# Editing a minibinder against Marinomonas ribonuclease H

Target, ribonuclease H from Marinomonas: MTKSNQSPIKAIIRGTCNNQTQIGTWSAIIEDDTKYLEIANRHRQTTNIEMELVASLKVLQSLEKYSGRSISIVTTSDYLINGVTEWFTKWQSKGWRNASNKPVTHKDKWQELKKLSDKLNIQWCKLSKDEETKAQYNLICISDEALNSGHAKNIIQKQ

Starting binder: MSEELRAFVRGALAALAEEEGPFVFRLRLSSPEEVDPEEILRALGNATIEIYVEDGQLKARRL

Backbone model:
Amino acid sequence: MTKSNQSPIKAIIRGTCNNQTQIGTWSAIIEDDTKYLEIANRHRQTTNIEMELVASLKVLQSLEKYSGRSISIVTTSDYLINGVTEWFTKWQSKGWRNASNKPVTHKDKWQELKKLSDKLNIQWCKLSKDEETKAQYNLICISDEALNSGHAKNIIQKQ
Amino acid sequence: MSEELRAFVRGALAALAEEEGPFVFRLRLSSPEEVDPEEILRALGNATIEIYVEDGQLKARRL
């Protein structure tokens, strides 16, 4: 209970994919007043929307034990925002089927996201794609690092 | 390492346990704390991620 009074954990996420190669990346920055974490990886045979969903899952999975803490997740993804604010309720009531009565694309990932979201105190925040911020620039940089990362480095640094 | 920081690192590494190949993991701290990689590895069961120190820096890689 006392930890619910701490400043929010803020996460910003990014998912991208080259449609020609189907190689994509997911990336996230997770921070509060004491710590700042960058995580990212590349995936093969994927899409930009799948990578956006994976990025959000990695954040929530990282924070699963923080049920008493406020968490803000920032994204430029209309897909994620529409899913978590509008589609979850409809999908759940219809047995996770879309308007064509087929299983929702990436149903298992959405179900896991819903399960984690129900345990956590999440505020989803949409950022305009036209805005450029230092955190958005840093996400692009770590996504590029992960894309090229036959040689990525995993380090802990003091600030 | 504080219990809060340990739980944070453990959670992040657990989320990465299914990731293949090298991935980006870069942690920065607002104030100095000693990080013990062996405690983190033991908490994760050491099955899928190796955590080690190289050149004074904590590193992780997928096994």

The structures here were modeled rather than measured, so every effect on binding is a prediction.

## Design 1: R28->V, A60->G, R61->S

The starting binder served as the first template. Its R28, on strand 1, paired backbones with target Y36, lay against that residue and formed a salt bridge with target E38. On strand 3, A60 grazed target N154 and R61 made no lasting contact.

Together the edits were predicted to be neutral, and the template stayed. V28 lost the salt bridge but kept both interactions with Y36, suggesting the charge was dispensable. G60 and S61 made no stable contact.

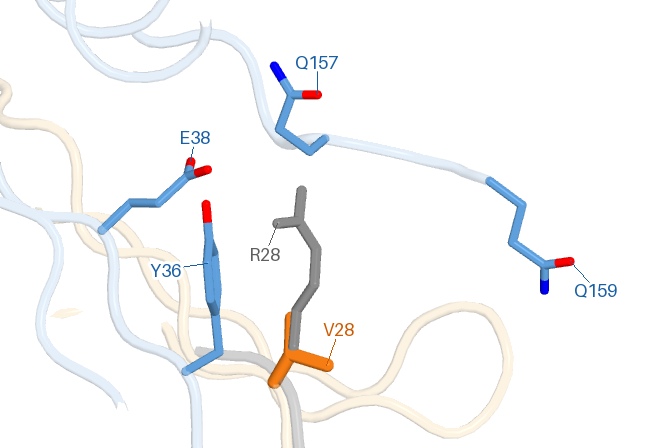
R28->V near target Y36 and E38, with the old side chain in gray, the new one in orange and target residues in blue. Throughout, dashed lines are the polar contacts of just the one model drawn; the text counts only contacts that most of the models share.

## Design 2: E19->I, F23->S, R26->W

Binder loop residue E19 hydrogen-bonded to target W26, N41 and H43 and formed a salt bridge with K58. F23 rested against target N41, while R26, on strand 1, paired backbones with target E38 and made salt bridges to E38 and E145.

Predicted affinity decreased sharply, and the edits were dropped. The variant could not be placed reliably on the target. Removing charged contacts at separate sites may have contributed, but no single edit could be blamed.

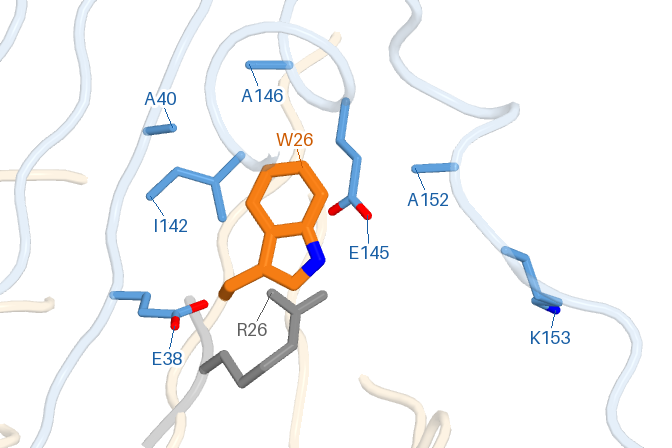
R26->W near target E38, I142 and E145.

## Design 3: R10->L, P22->R, V24->I

Binder R10, in helix 1, had no lasting target contact, and loop residue P22 only brushed target N41, S149, G150 and A152. V24, on strand 1, paired backbones with target A40 and sat against A40, E145 and A146.

The result was a large predicted gain, and this became the template. R22 made a backbone hydrogen bond with target S149, I24 kept valine's contacts, and L10 stayed out of the interface. Binder E4, A7 and L16 gained packing against target Y66, K65 and I39, respectively. Replacing proline may have freed the loop to settle, and leucine may have supported the helix, but the effects could not be separated here.

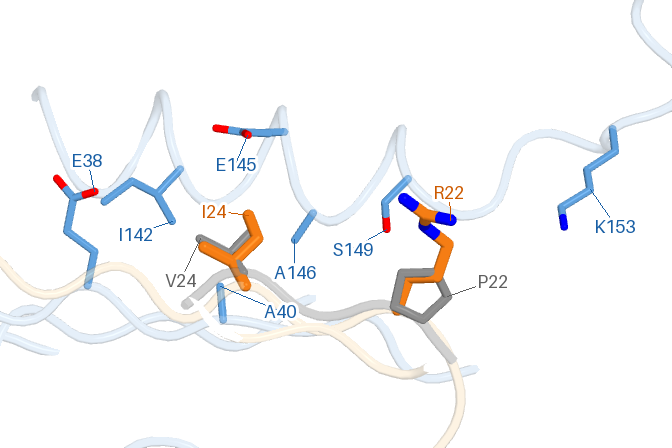
V24->I and P22->R near target A40, E145, A146 and S149.

## Design 4: E20->D

Binder loop residue E20 made a backbone hydrogen bond with target N41. Shortening it left computed binding about level, so the template was kept. D20 retained the bond, which presumably depended little on side-chain length. The bond from binder R22 to target S149 disappeared without evident cost.

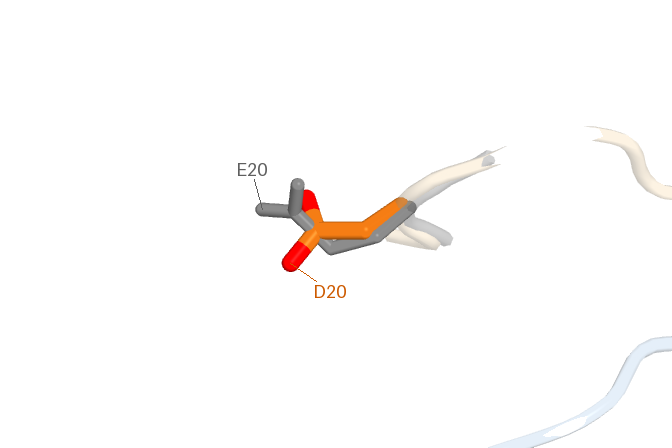
E20->D, with no target residue close enough to be drawn.

## Design 5: A7->E

In helix 1, binder A7 lay against target K65. Glutamate was predicted to be neutral and was not adopted. Despite their opposite charges, E7 only skimmed K65 and formed no salt bridge, perhaps because two flexible side chains gain little by pairing in water.

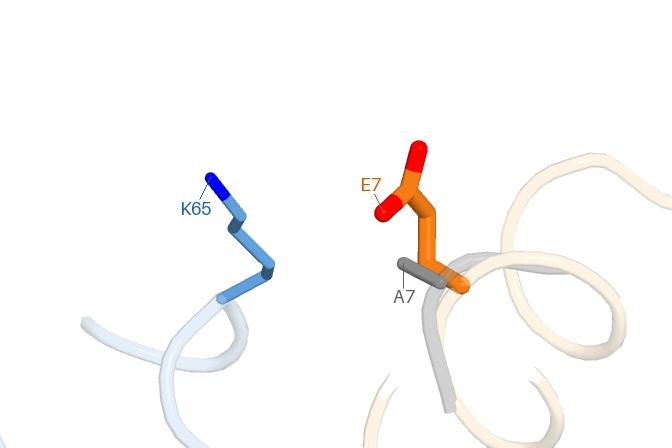
A7->E beside target K65.

## Design 6: E4->L, L16->G, R28->Y

In the binder helix, E4 hydrogen-bonded to target Q6 and Y66 and formed a salt bridge with R69, while L16 nestled against target W26 and I39. R28 still paired with target Y36.

Computed binding went down steeply, and the template stood. No dependable bound arrangement emerged. Leucine could not supply a salt bridge, and glycine both removed a hydrophobic side chain and probably loosened the helix, though each edit's share was unknown.

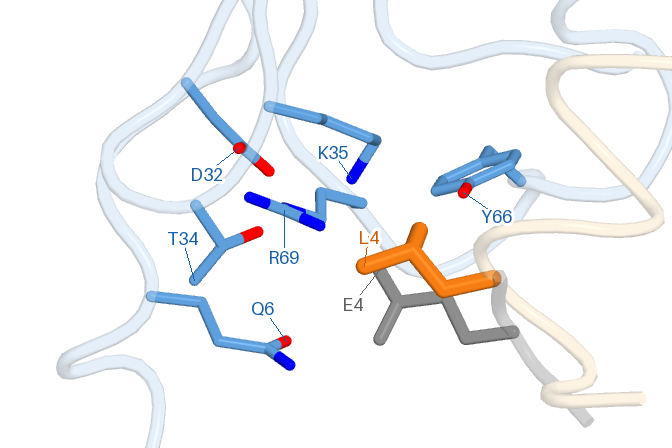
E4->L, overlaid on the template's pose, near target Q6, Y66 and R69.

## Design 7: E19->D

Binder E19 held hydrogen bonds to target W26, N41 and H43, plus a salt bridge to K58. With the shorter acid, predicted affinity hardly changed, and the template remained.

D19 lost the hydrogen bonds but still touched H43 and paired with K58, which gained a salt bridge from binder E18. Negative charge near that lysine may have mattered more than the exact bonding pattern.

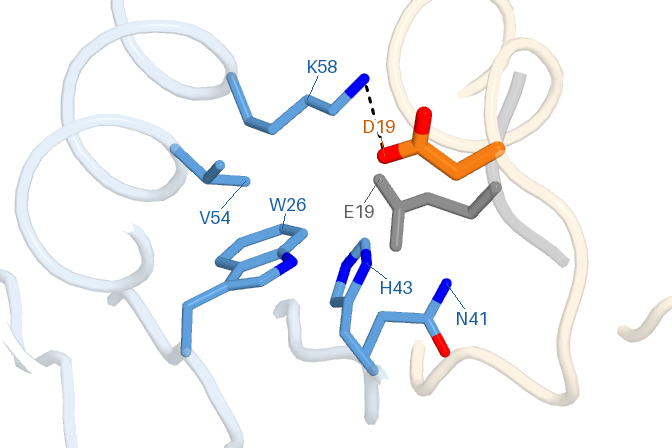
E19->D among target W26, N41, H43 and K58.

## Design 8: E4->D

Binder E4 reached target Q6, Y66 and R69. This edit was predicted to weaken binding and was discarded.

D4 still hydrogen-bonded to Y66, but lost Q6, traded the R69 salt bridge for one with target K35, and sat close to the like-charged target D32. Binder A7 and L16 also lost some packing. Glutamate's extra carbon probably let the charge reach a more suitable spot.

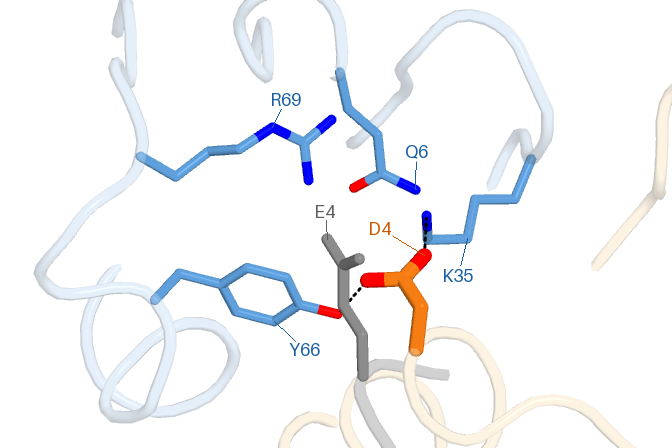
E4->D near target Q6, K35, Y66 and R69.

## Design 9: Q57->E

Binder Q57, on strand 3, had no persistent contact with the target. Adding a charge brought neither a predicted gain nor a loss, and the template was unchanged. E57 also stayed clear of the target, which likely explained the indifference.

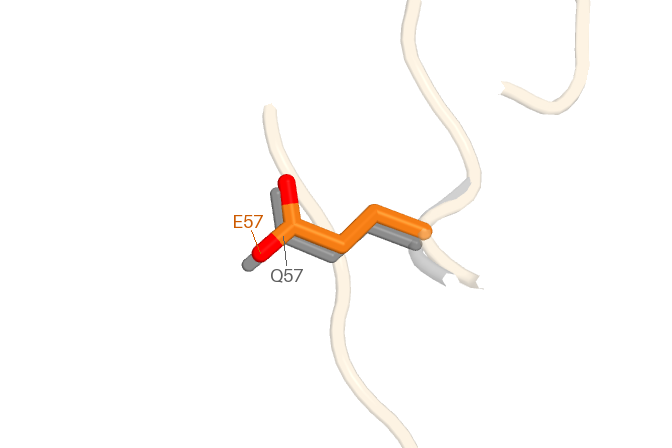
Q57->E, with no target residue near enough to be shown.

## Design 10: R28->Y

Binder R28 paired backbones with target Y36 and leaned against it. Tyrosine alone produced a predicted loss and was not carried forward.

Y28 kept both interactions, so its own contacts did not explain the result. Elsewhere, binder A7, E19 and L29 lost packing against target K65, N41 and K35, respectively. Since valine had been tolerated in design 1, the bulky ring seemed a likelier cause than the missing charge.

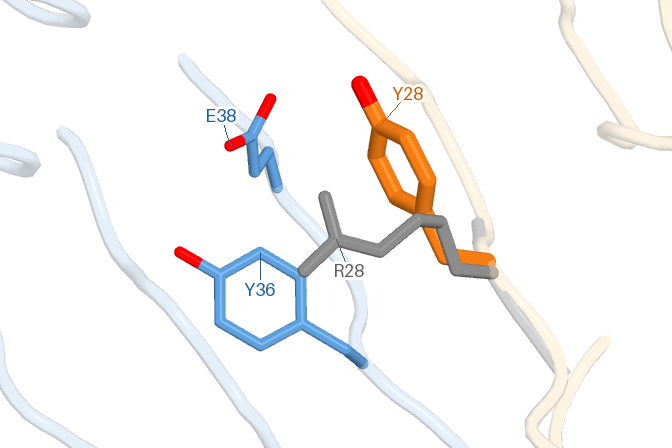
R28->Y beside target Y36 and E38.

## Design 11: F8->A, A12->F, S30->D

From helix 1, binder F8 sat among target I30, K35, L37, L63 and Y66, while A12 lightly touched target L37 and S62. Loop residue S30 hydrogen-bonded to the backbone of target T34.

The combination was predicted to be strongly deleterious and was set aside. Its position on the target was uncertain. Alanine may have left a hydrophobic hollow that a ring one helical turn away could not fill, although crowding by F12 or the charge of D30 could also have contributed.

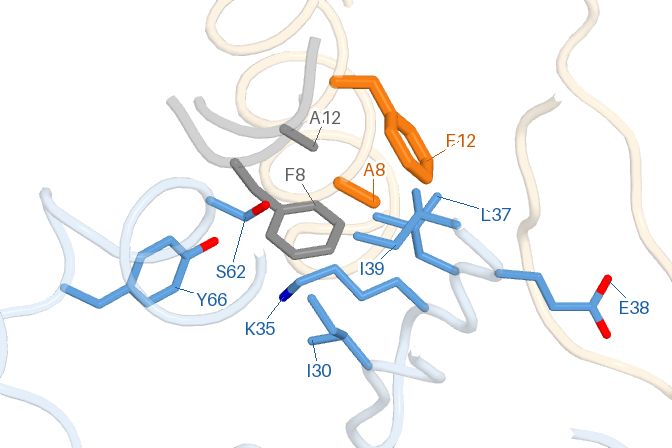
F8->A and A12->F, overlaid on the template's pose, near target I30, L37, S62 and Y66.

## Design 12: I24->V

Binder I24 paired with target A40 and contacted A40, E145 and A146. Restoring the original valine left predicted affinity essentially unchanged, and the template kept isoleucine.

V24 made the same contacts, so either branched hydrophobic residue appeared to fit. The predicted gain in design 3 therefore probably came from R10->L, P22->R or both.

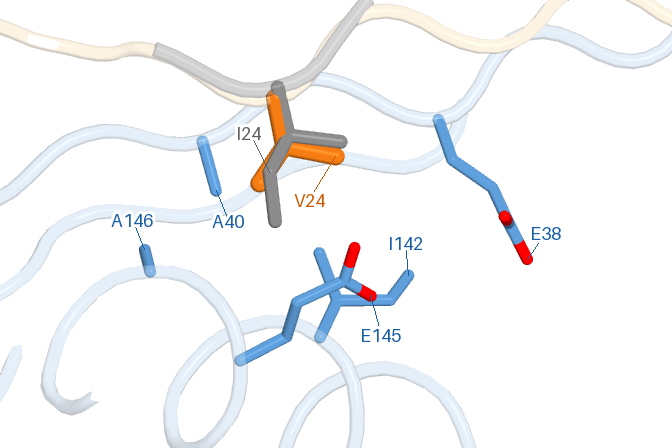
I24->V near target A40, E145 and A146.

## Design 13: R26->H

Binder R26 paired backbones with target E38 and formed salt bridges with E38 and E145. Histidine was predicted to be neutral, and the template was retained. H26 lost the salt bridges but preserved the strand pairing, suggesting that the backbone did the more important work here.

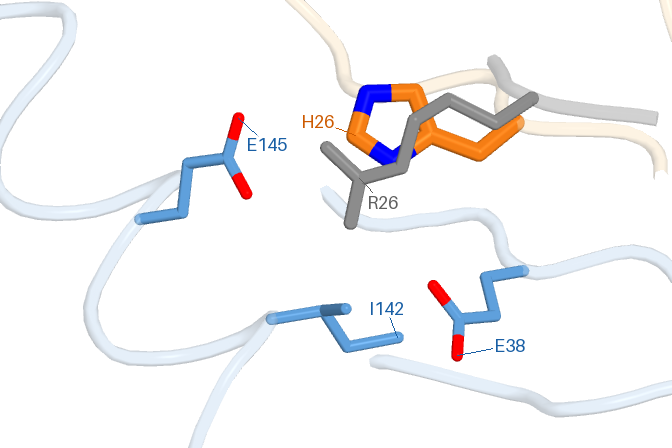
R26->H near target E38, I142 and E145.

## Design 14: F23->H, I24->T, S30->N

Binder F23 touched target N41, I24 contacted target A40, E145 and A146, and S30 hydrogen-bonded to target T34. A large predicted loss followed, and none of the edits was kept.

H23 added a hydrogen bond to N41, but T24 lost contact with E145 and A146, and N30 lost the side-chain bond to the T34 backbone. Binder E4 and A7 lost packing too. Polar threonine may have suited a site that accepted valine and isoleucine poorly, but it was not tested alone.

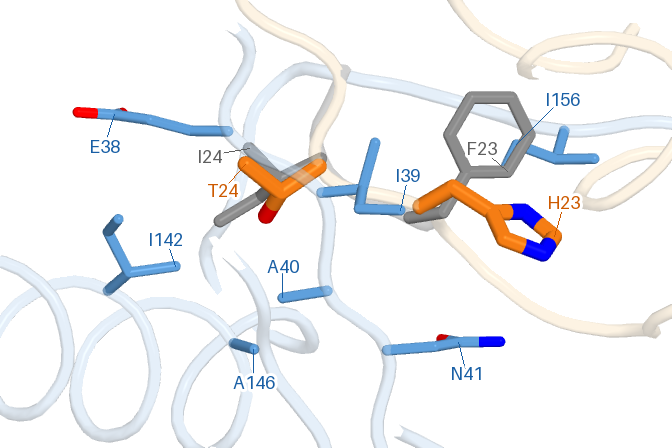
I24->T and F23->H near target A40, N41 and A146.

## Design 15: A7->I

Binder A7 rested against target K65. With isoleucine, computed binding stayed about where it was, as did the template. I7 reached both K65 and target Y66, yet the extra contact earned nothing evident. Given the similar result with glutamate, this looked like a tolerant position at the rim.

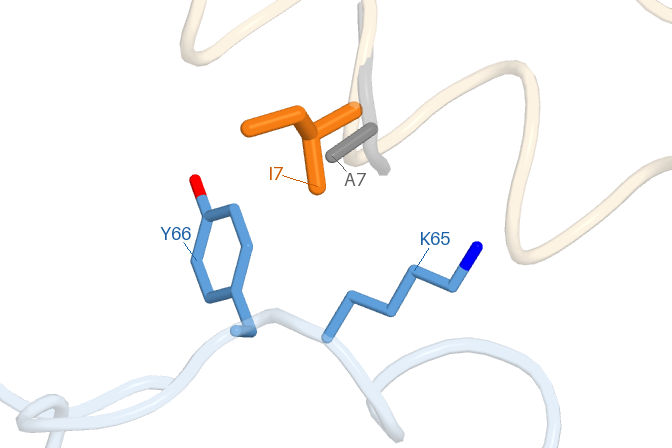
A7->I beside target K65 and Y66.

## Design 16: A15->D, E20->Q, R28->I

Binder A15, in helix 1, made a backbone hydrogen bond with target K58 and touched Q61. E20 made one with target N41, and R28 paired with target Y36.

These edits were predicted to weaken binding greatly and were abandoned. The modeled placement was unreliable. Positions 20 and 28 had each tolerated another substitution, which cast some suspicion on aspartate, a poor helix former placed close against the target. That remained a guess.

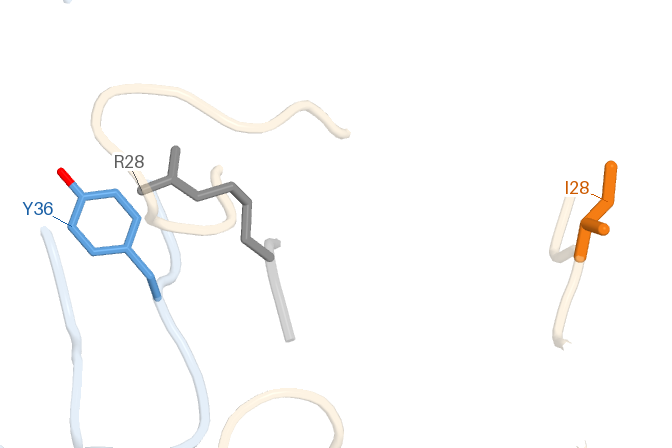
R28->I, overlaid on the template's pose, beside target Y36.

## Design 17: L27->F

On strand 1, binder L27 lay against target L37. Predicted affinity increased with phenylalanine, and this design became the template.

F27 contacted both L37 and target K35, and binder L5 also came to rest on K35. The larger ring probably covered the leucine and the lysine's hydrocarbon stem more fully. That apparently outweighed lost contacts, including the backbone pairing of binder S30 with target T34.

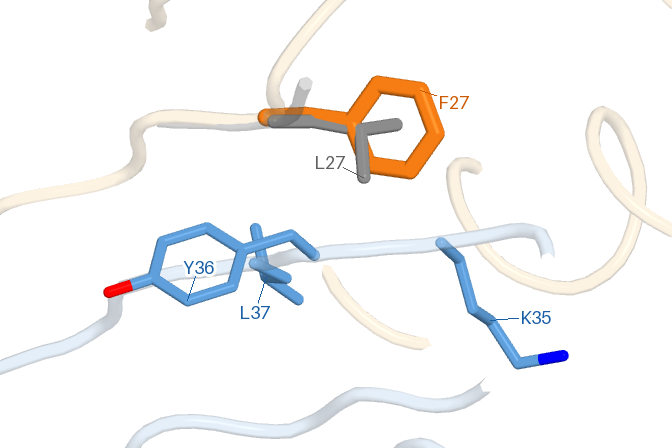
L27->F near target K35, Y36 and L37.

## Design 18: A12->M, F25->H, R26->E

Binder A12 just reached target L37 and S62, F25 leaned on L37, and R26 formed salt bridges with target E38 and E145. Computed binding fell far below that of the template, which stayed in place.

No trustworthy complex was obtained. E26 may have been repelled by the target's glutamates, H25 offered L37 a more polar partner, and M12 may have been too large. Any of these could have contributed.

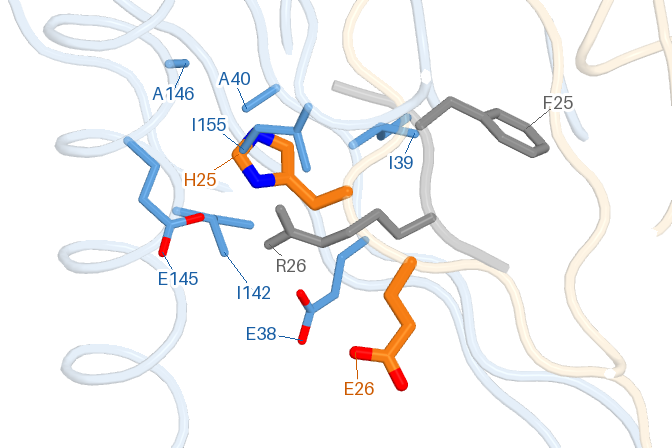
R26->E and F25->H near target E38, I39 and E145.

## Design 19: F8->K

Binder F8 was surrounded by target I30, K35, L37, L63 and Y66. Lysine caused a large predicted decrease in affinity and was rejected. The binder no longer settled convincingly on the target. This lone edit probably removed an aromatic anchor while putting a positive charge into a mostly hydrophobic site beside K35.

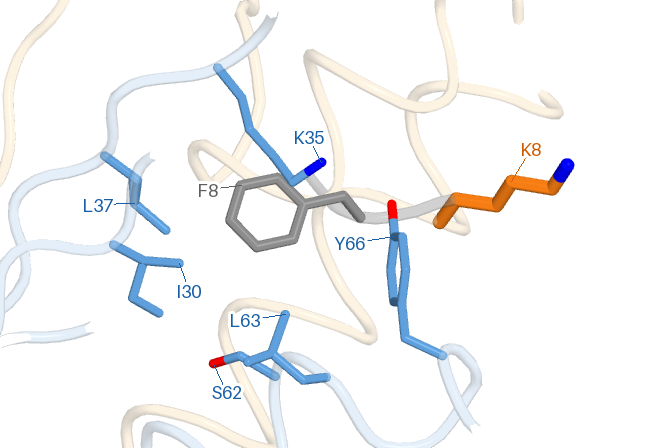
F8->K, overlaid on the template's pose, among target I30, K35, L37, L63 and Y66.

## What the predictions favor against this target

Design 17 was the best overall. It carried R10->L, P22->R, V24->I and L27->F, for a large predicted gain over the start.

Final binder: MSEELRAFVLGALAALAEEEGRFIFRFRLSSPEEVDPEEILRALGNATIEIYVEDGQLKARRL

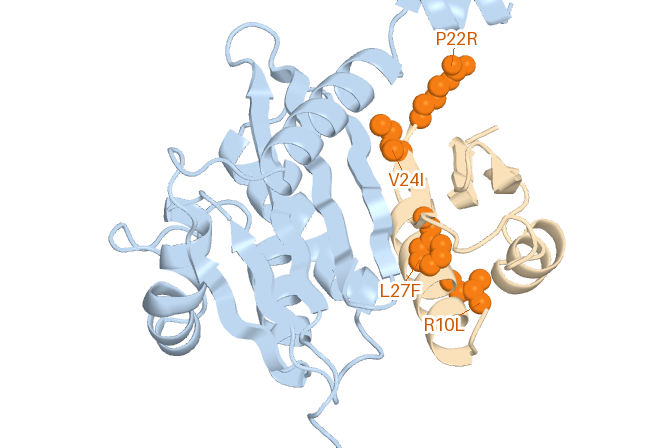
The final complex, with the target in pale blue, the binder in pale orange and the side chains that differ from the start as orange spheres.

The predictions favor a binder strand whose positions 24, 26 and 28 pair backbones with target A40, E38 and Y36. Position 24 suits valine or isoleucine, while the arginine charges at 26 and 28 appear optional. Hydrophobic coverage around target L37 comes from binder F8, F25 and F27, with the strongest evidence for phenylalanine at 8 and 27. Binder L16 adds packing against target W26 and I39.

Among polar contacts, the predictions favor glutamate at binder position 4, long enough to reach target R69, and accept either acid at 19, near target K58. Binder L10 and R22 are best kept together, since their effects were never separated. Positions 7, 20 and 57 tolerated the single edits tried.

The edits to avoid, each predicted to be deleterious alone, are lysine at 8, aspartate at 4 and tyrosine at 28. Bulk at 12, aspartate at 15, glycine at 16, polar residues at 24 or 25 and an acid at 26 also deserve caution, although they were seen only alongside other edits.